The target is Blc, an outer membrane lipoprotein from a Gammaproteobacteria bacterium. The site spans several strands and their neighboring loops, where exposed hydrophobic side chains lie among charged ones.

Target sequence: MFLTGGCTNMEKPLATVDHVDLPRFMGDWFVIAGIPTFVERNALAPIENYTLESDGTVSTLFSYQKSNSPSSAGQLSSTGFIDDPSSNAVWGMQFIWPIKADYRIFYLNNDYSITMIGRNKRDYLWIMARHYPLPESQLAELIKRAEEVGYDISKIQLYSWQQEADISPRSASNAP

The starting design was a 77-residue minibinder: SGKVKFEVLGIPVELDIDPDDPDLVDLAIRIAKIFAKRFKKKGMSKKEIKERVEQAVLFLLRYPNKEELEDIVKELQ

Co-folded model of the target and the binder:
């Protein structure tokens, strides 16, 4: 009599990038597209900021707008714990102990200008960049990468960037 | 409109979530009650509890999915 001890296909870990240089990954990331969580479904101009702390954790600040006015902005802070130090690509996001949420870096280009974050369950997805907008062909390539790792790409939303005073492309505050 | 307002333990809570999603609102209220009780036991003031509860609810609505949230609520009760 033999017990199966393997994971189901739905729970197969999302393969991550081999290694993330954490200091280089820090700073602002524009959230260009993704599969939104409850908070993110109606967020405008979403930005993730990461700061590496001396204890090896990552302070995170998610900022967003509800309208075209900065007075409608929201912010959420949390702590990212580096759960796999060999890659630095598996984080556990926590605001309050003991609750941690899976956060896996599965794409990062060579100049650290584009990254894709996912979860083992392929439920939420973040496509982030140091610059916006992204060319449509580049965004299509990223969406194809998400599909290849098991995401339902019909759920992907493009986020709106509604600052009327700035029609020009923008760089993140810590862009190289 | 995207705001929900309610009270837990005499503390006003305001969240940027869809008021027309009754399952989400119920889940948010249940989470808020759990954390408000915990923060009150830690001796936090009402202002501190409001701030921490609002952040805890929004964190849980940001990262875990709905199935995970139901499991978390069950375990924290």
């Amino acid at each position: 009599m033999f017990l199966t001890g393997g994971c189901t296909n739905m729970e197969k870990p999302l393969a991550t990038v081999d290694h993330v240089d954490l200091p280089r990954f820090m700073g602002d990331w524009f959230v260009i597209a993704g599969i939104p969580t409850f908070v993110e479904r109606n967020a405008l101009a979403p930005i993730e900021n990461y700061t590496l702390e001396s204890d090896g954790t990552v302070s995170t600040l998610f900022s967003y707008q509800k309208s075209n006015s900065p007075s409608s902005a929201g912010q959420l802070s949390s702590t990212g714990f580096i759960d796999d130090p060999s890659s630095n690509a598996v984080w556990g996001m926590q605001f309050i102990w003991p609750i941690k949420a899976d956060y896996r870096i599965f794409y990062l280009n060579n100049d650290y200008s584009i990254t894709m974050i996912g979860r083992n369950k392929r439920d939420y997805l973040w496509i982030m960049a140091r610059h916006y907008p992204l060319p449509e062909s580049q965004l299509a390539e990223l969406i194809k990468r998400a599909e290849e790792v098991g995401y339902d790409i019909s759920k992907i939303q493009l986020y709106s960037w509604q600052q009327e005073a700035d029609i020009s492309p923008r760089s993140a505050s810590n862009a190289p | 409109s995207g705001k929900v307002k309610f009270e837990v333990l005499g503390i006003p809570v305001e969240l940027d979530i869809d008021p027309d999603d009754p399952d989400l609102v119920d889940l948010a209220i249940r989470i808020a009650k759990i954390f408000a009780k915990r923060f009150k036991k830690k001796g936090m003031s009402k202002k501190e509890i409001k701030e921490r509860v609002e952040q805890a609810v929004l964190f849980l609505l940001r990262y875990p999915n709905k199935e995970e949230l139901e499991d978390i609520v069950k375990e924290l009760q």

All structures and outcomes here were computed, not measured, with each effect judged by comparing predicted interfaces.

At the start, the binder's second helix lay across target Leu76, Met93, Phe95 and Ile99, and its Arg62 formed salt bridges with target Glu40 and Glu48. The first helix touched target Phe38 and Ile96, while the third helix and the loop before it reached Arg119, Asp123 and Tyr124.

The first step made three swaps in the binder: Asp21 to Gln, Tyr63 to Phe and Pro64 to Phe. Loop residue Asp21 had formed a salt bridge with target Arg41. Tyr63, ending the second helix, had rested on Met93, Ala101 and Tyr103, and Pro64 had made a backbone hydrogen bond to Tyr124. The design ranked far higher and became the current lead.

Gln21 hydrogen-bonded to Arg41, and Phe63 kept the old packing while adding a backbone hydrogen bond to Arg119. Phe64 kept the bond to Tyr124 and also covered Ile99 and Ala101. Elsewhere, binder Asp16 gained a hydrogen bond to target Tyr64, and binder Leu61 lost its backbone bond to Phe38. Burying more hydrophobic surface plausibly helped, though this step alone could not apportion the credit.

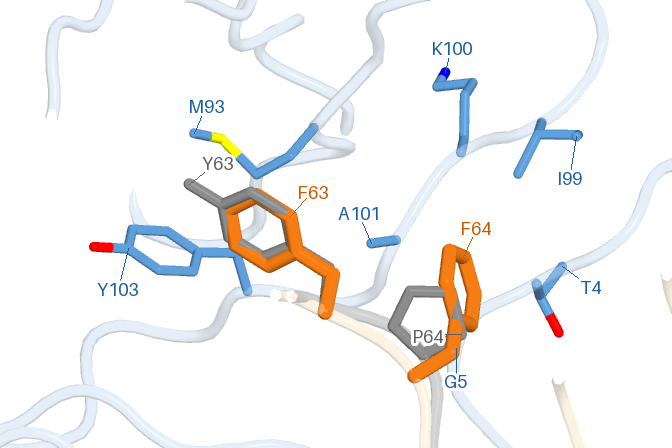
Tyr63 to Phe and Pro64 to Phe near target Met93, Ile99, Ala101 and Tyr103, with old side chains gray, new ones orange and target residues blue. Dashes in these pictures mark polar contacts in a single prediction; only those that persist from model to model count as bonds in the text.

Next came Asn65 to Trp, in the same loop as Phe64. The asparagine had hydrogen-bonded to target Asp123 and leaned on Tyr124. This swap was predicted to weaken binding greatly. Trp65 kept those contacts and reached Phe38, but binder Leu61 and Leu69 both lost their hold on that ring. The bulky indole probably crowded out better packing.

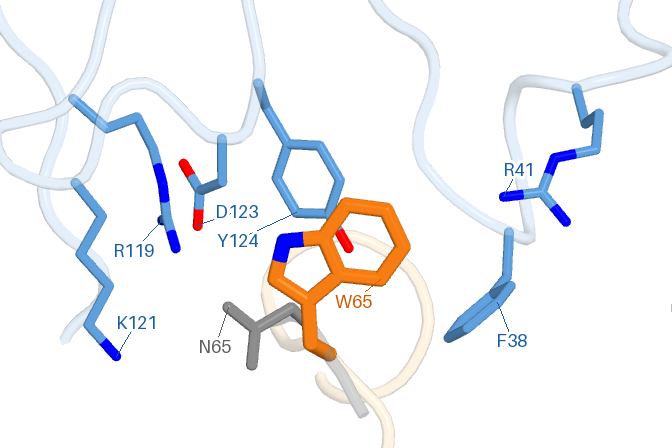
Asn65 to Trp among target Phe38, Asp123 and Tyr124.

Another step combined Leu58 to Gln, Leu61 to Arg and Glu68 to Ala. The leucines, both in the second helix, had touched target Leu76 and Phe38 respectively, and Glu68, in the third, had formed a salt bridge with Arg119. The result ranked far below the current lead. Gln58 and Arg61 met the same partners, but Ala68 had no lasting contact, and binder Phe64 and Asn65 lost their hydrogen bonds to the target. Either the polar groups on hydrophobic surface or the missing salt bridge could have been responsible.

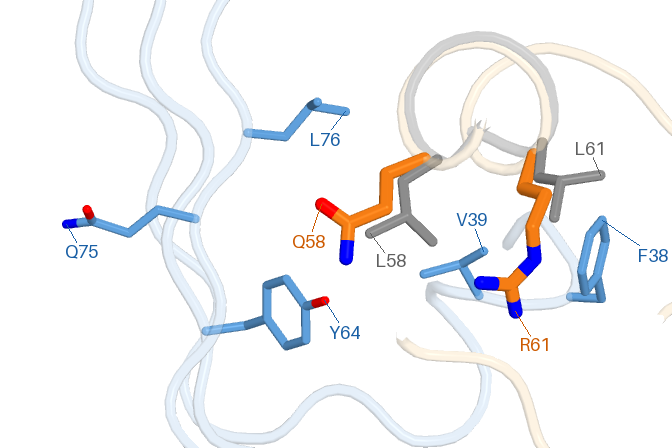
Leu61 to Arg and Leu58 to Gln by target Phe38, Val39 and Leu76.

Gln21 to Asn, Phe64 to Val and Asn65 to Asp were then tried together. Gln21 had bonded to target Arg41, Phe64 had covered Ile99 and Ala101, and Asn65 had bonded to Asp123. The combination ranked lower. Asn21 shifted onto Phe38, and Val64 only grazed Ala101 and Tyr124. Asp65 gained salt bridges with Arg119 and Lys121 but sat close to the like charge of Asp123. Lost packing and repulsion may have outweighed the new ion pairs.

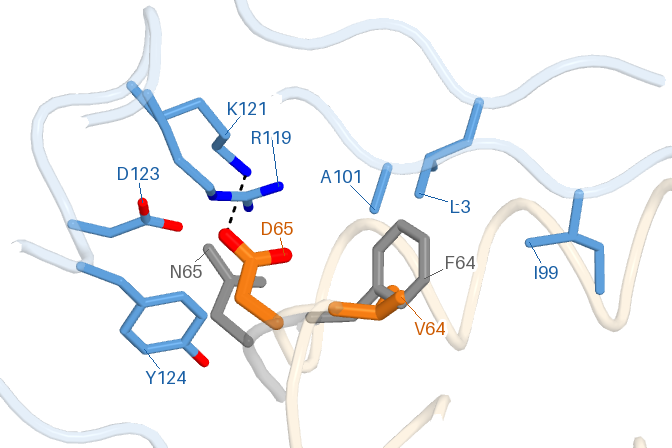
Asn65 to Asp and Phe64 to Val near target Ala101, Arg119, Lys121, Asp123 and Tyr124.

Glu75 to Met changed a third-helix residue that had no consistent contact with the target. Predicted binding stayed about the same, and the swap was dropped. The methionine merely brushed target Ile99, probably too lightly to matter.

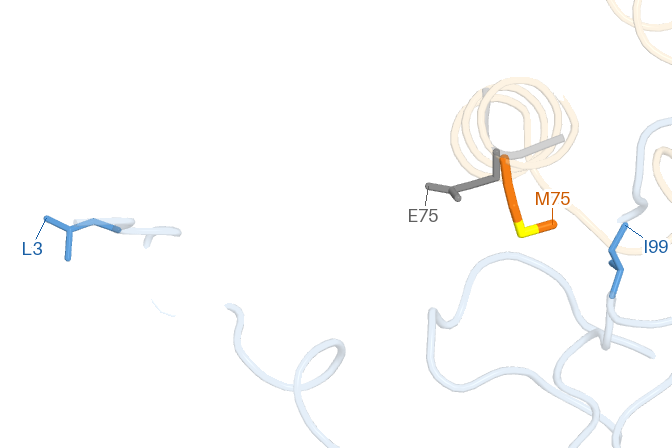
Glu75 to Met near target Leu3 and Ile99.

In the first helix, Leu24 to Ala shortened a side chain that had pressed against target Phe38. The swap was predicted to strengthen binding, and this design became the current lead. Ala24 still touched Phe38, and the preceding binder loop made new contacts: Ile17 packed against Val39, Asp18 hydrogen-bonded to Asn42, and Gln21 bonded to the backbone of Phe38. The smaller side chain seems to have let that loop settle closer.

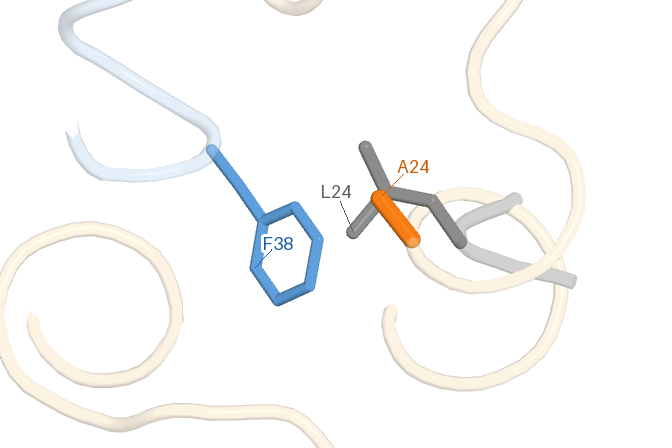
Leu24 to Ala beside target Phe38.

The following step was Leu61 to Glu. In the current lead, this leucine lay against target Phe38 and again shared a backbone hydrogen bond with it. The variant ranked much lower. Glu61 still touched the ring, but the backbone bond was gone, as were the contacts of binder Ile17 with Val39 and Gln21 with the Phe38 backbone. Burying a charge here was probably costly, which would also fit the earlier result with arginine.

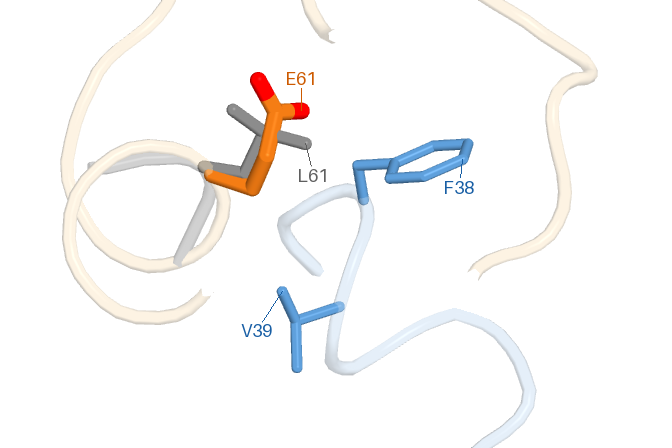
Leu61 to Glu next to target Phe38 and Val39.

Gln21 to Asp restored the starting residue, replacing a glutamine that had bonded to the backbone of target Phe38 and packed against Arg41. The ranking hardly moved, so Gln21 stayed. Asp21 touched Phe38 and regained the salt bridge with Arg41, apparently an even trade. This suggested that the first step's gain had come mainly from positions 63 and 64.

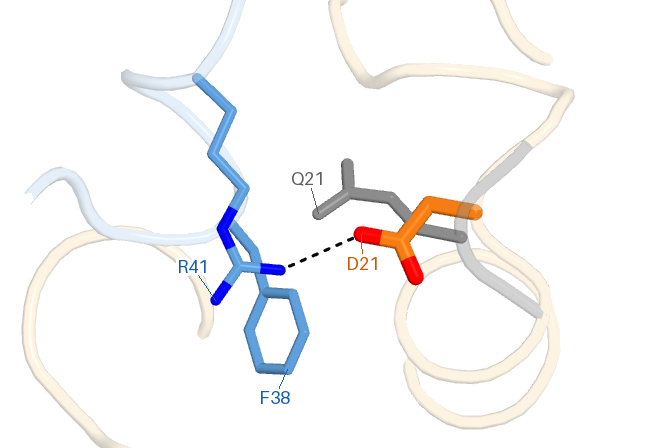
Gln21 to Asp with target Phe38 and Arg41.

Glu75 to Met was tried again, now on the lead carrying Ala24, where the glutamate just grazed target Met1. It left predicted binding essentially unchanged and was not kept. Met75 did pack against Ile99 this time, but a contact at the rim evidently added little.

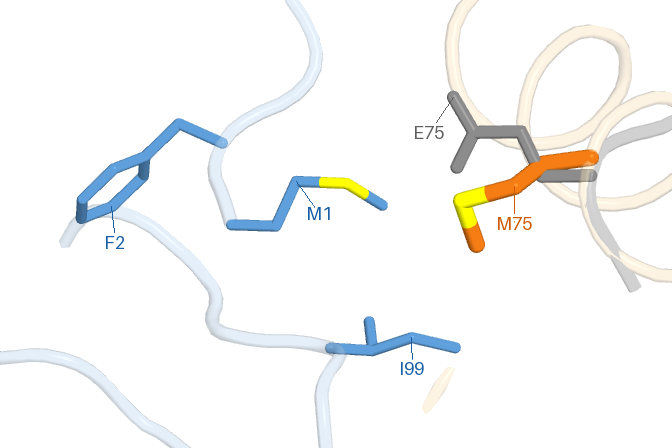
Glu75 to Met near target Met1, Phe2 and Ile99.

At the binder's N-terminus, Gly2 to Asn added a side chain where there had been only a faint contact with target Lys66. The design ranked level with the current lead, which stayed in place. Asn2 rested against Lys66, but contact between two probably flexible, exposed residues would be expected to bring little.

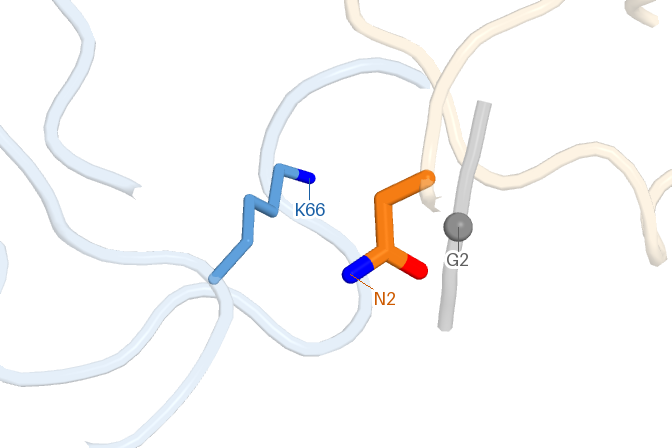
Gly2 to Asn beside target Lys66.

Ala56 to Pro altered a second-helix residue that sat against target Phe95. A large loss of binding was predicted. Pro56 still touched Phe95, but farther away binder Asp16, Ile17 and Gln21 lost interactions with the target. Proline cannot donate the backbone hydrogen bond a helix needs, so it probably distorted this central helix and shifted the binder.

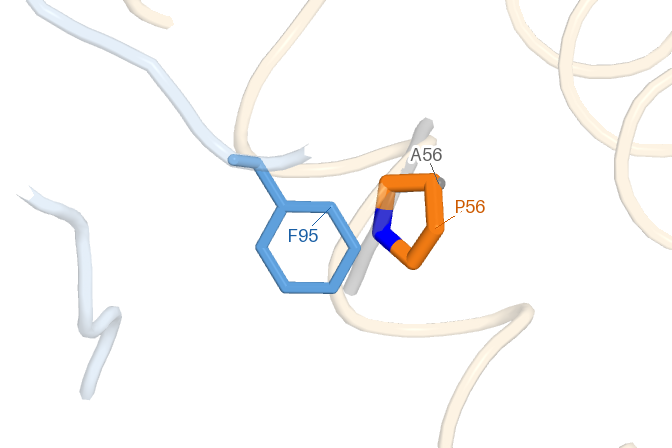
Ala56 to Pro against target Phe95.

The next step joined Phe59 to Trp, Glu68 to Asn and Asp71 to Glu. Phe59, in the second helix, had nestled among target Ser78, Met93, Gln94 and Phe95. Glu68 had paired with Arg119, and Asp71 had made no regular contact. Together the swaps ranked far lower. Trp59 left Ser78 and Met93 and reached Ile99, Asn68 lost the salt bridge, and Glu71 remained free of the target. A ring too large for its niche and the missing charge were both plausible causes.

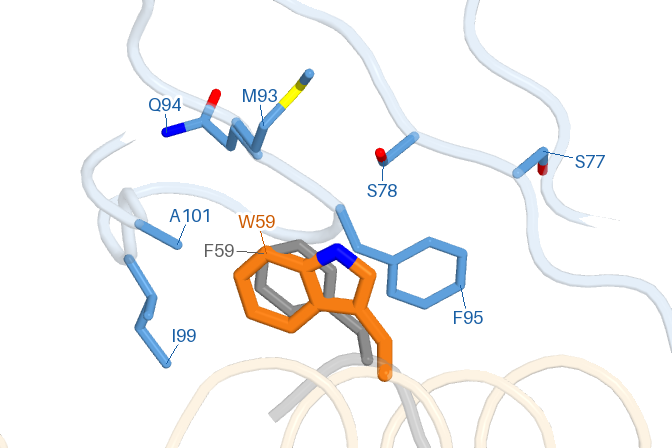
Phe59 to Trp among target Ser78, Met93, Gln94, Phe95 and Ile99.

Phe35 to Tyr added a hydroxyl to a first-helix ring that had packed against target Ile96. No real change in binding was predicted, and Phe35 was retained. Tyrosine made the same contact, and its hydroxyl apparently neither clashed nor found a partner on the target.

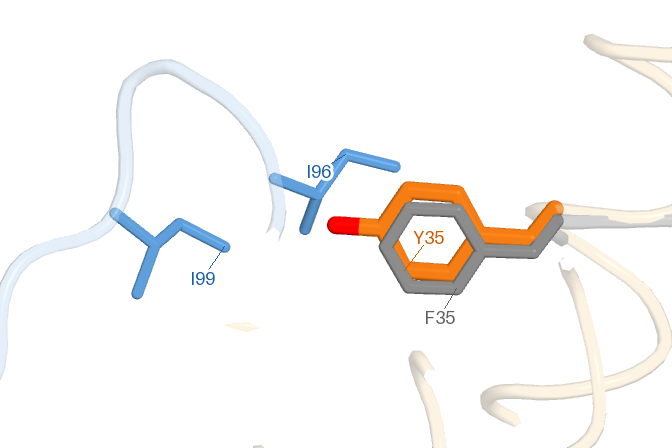
Phe35 to Tyr near target Ile96 and Ile99.

Glu68 to Trp was a lone swap at a residue that had paired with target Arg119 and touched Lys121, despite lying near Asp123. This design fell far down the ranking. Trp68 packed against Leu3 and Lys121 but could form no salt bridge. All three replacements of Glu68 had removed its charge and appeared in much lower-ranked designs, suggesting that the Arg119 pairing mattered, although only this step changed the position alone.

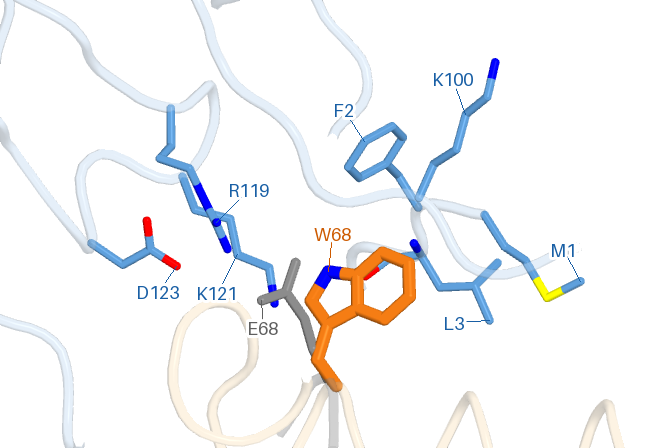
Glu68 to Trp near target Leu3, Arg119, Lys121 and Asp123.

In the second helix, Arg52 to Gln replaced a long side chain that had lain against target Phe95. The two designs ranked about equally, so the arginine remained. Gln52 only skimmed the ring, which implied that this contact contributed little.

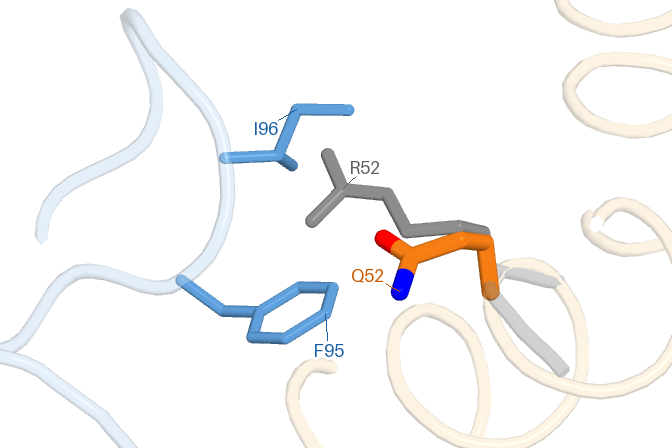
Arg52 to Gln by target Phe95 and Ile96.

Phe64 to Ile exchanged the binder's loop aromatic for a branched side chain. The phenylalanine had spanned target Ile99, Lys100 and Ala101, with its backbone bonded to Tyr124. Weaker binding was predicted. Ile64 held on to Ala101 alone and lost the backbone bond. As with valine earlier, a shorter, beta-branched residue seemed unable to cover the same surface.

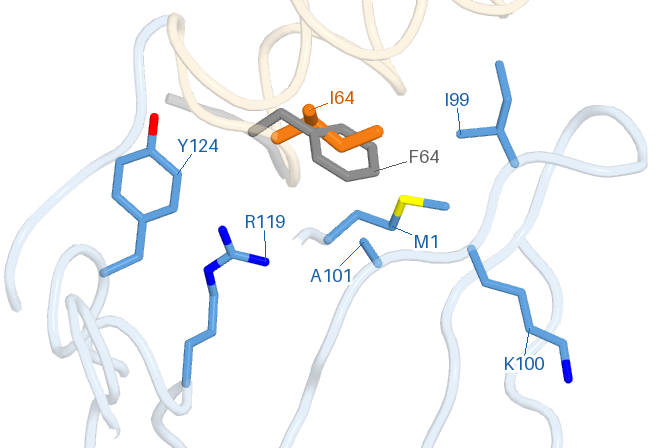
Phe64 to Ile near target Ile99, Lys100, Ala101 and Tyr124.

Asp16 to Ile changed a residue in the binder's second strand that had hydrogen-bonded to target Tyr64 and packed against it. The design ranked higher and became the current lead. Ile16 bonded to Tyr64 through its backbone and packed against Tyr64, Lys66, Ser72, Ala73 and Gly74. Binder Lys3 gained a hydrogen bond to Ser71 and Asp20 a backbone bond to Arg41, while Leu58 left Leu76. Isoleucine suits a strand, and it probably covered this patch better than a short, charged side chain could.

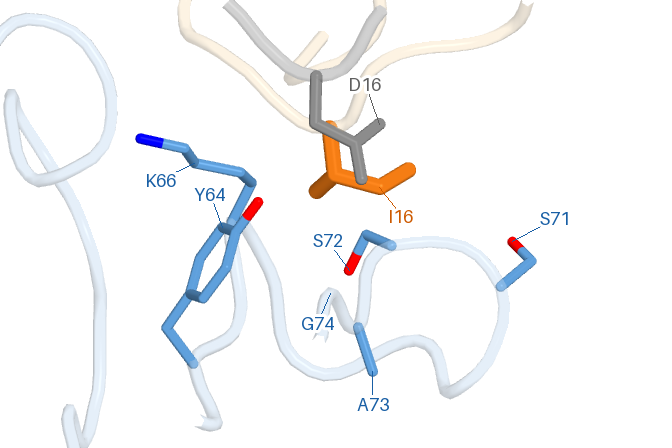
Asp16 to Ile among target Tyr64, Lys66, Ser72, Ala73 and Gly74.

That design was the best overall, carrying Asp16 to Ile, Asp21 to Gln, Leu24 to Ala, Tyr63 to Phe and Pro64 to Phe. It ranked far above the start, and its interface was predicted with confidence.

Final sequence: SGKVKFEVLGIPVELIIDPDQPDAVDLAIRIAKIFAKRFKKKGMSKKEIKERVEQAVLFLLRFFNKEELEDIVKELQ

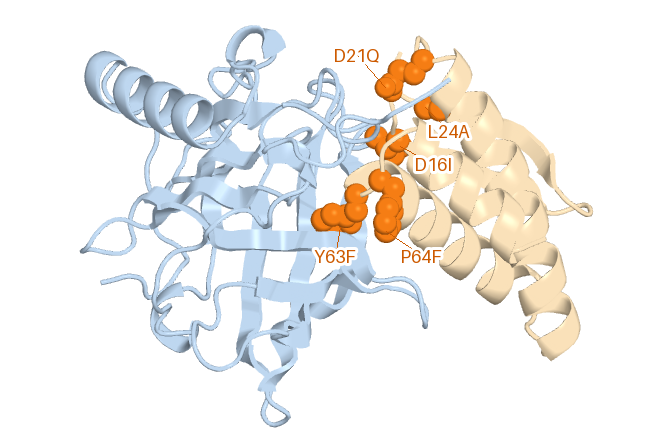
The final complex, with the target pale blue, the binder pale orange and side chains that differ from the start as orange spheres.

For this target, the predictions favored hydrophobic side chains of well-matched size. Binder Phe59, Phe63 and Phe64 covered the surface formed by target Met93, Phe95, Ile99 and Ala101, with direct evidence for the aromatic ring at 64. Target Phe38 was best served by leucine at binder position 61 and a small alanine at 24, and the patch around target Tyr64 preferred isoleucine to aspartate at 16.

Around that core, the favored designs kept Glu68 paired with target Arg119 and a compact, neutral Asn65 bonded to Asp123. Binder Arg62 held its salt bridges with Glu40 and Glu48 in the final design, but was never varied. Positions 2, 21, 35, 52 and 75 tolerated the single swaps tried. The predictions argued against a charge at 61, proline at 56, beta-branched residues at 64, and tryptophan at 65 or 68, and possibly at 59.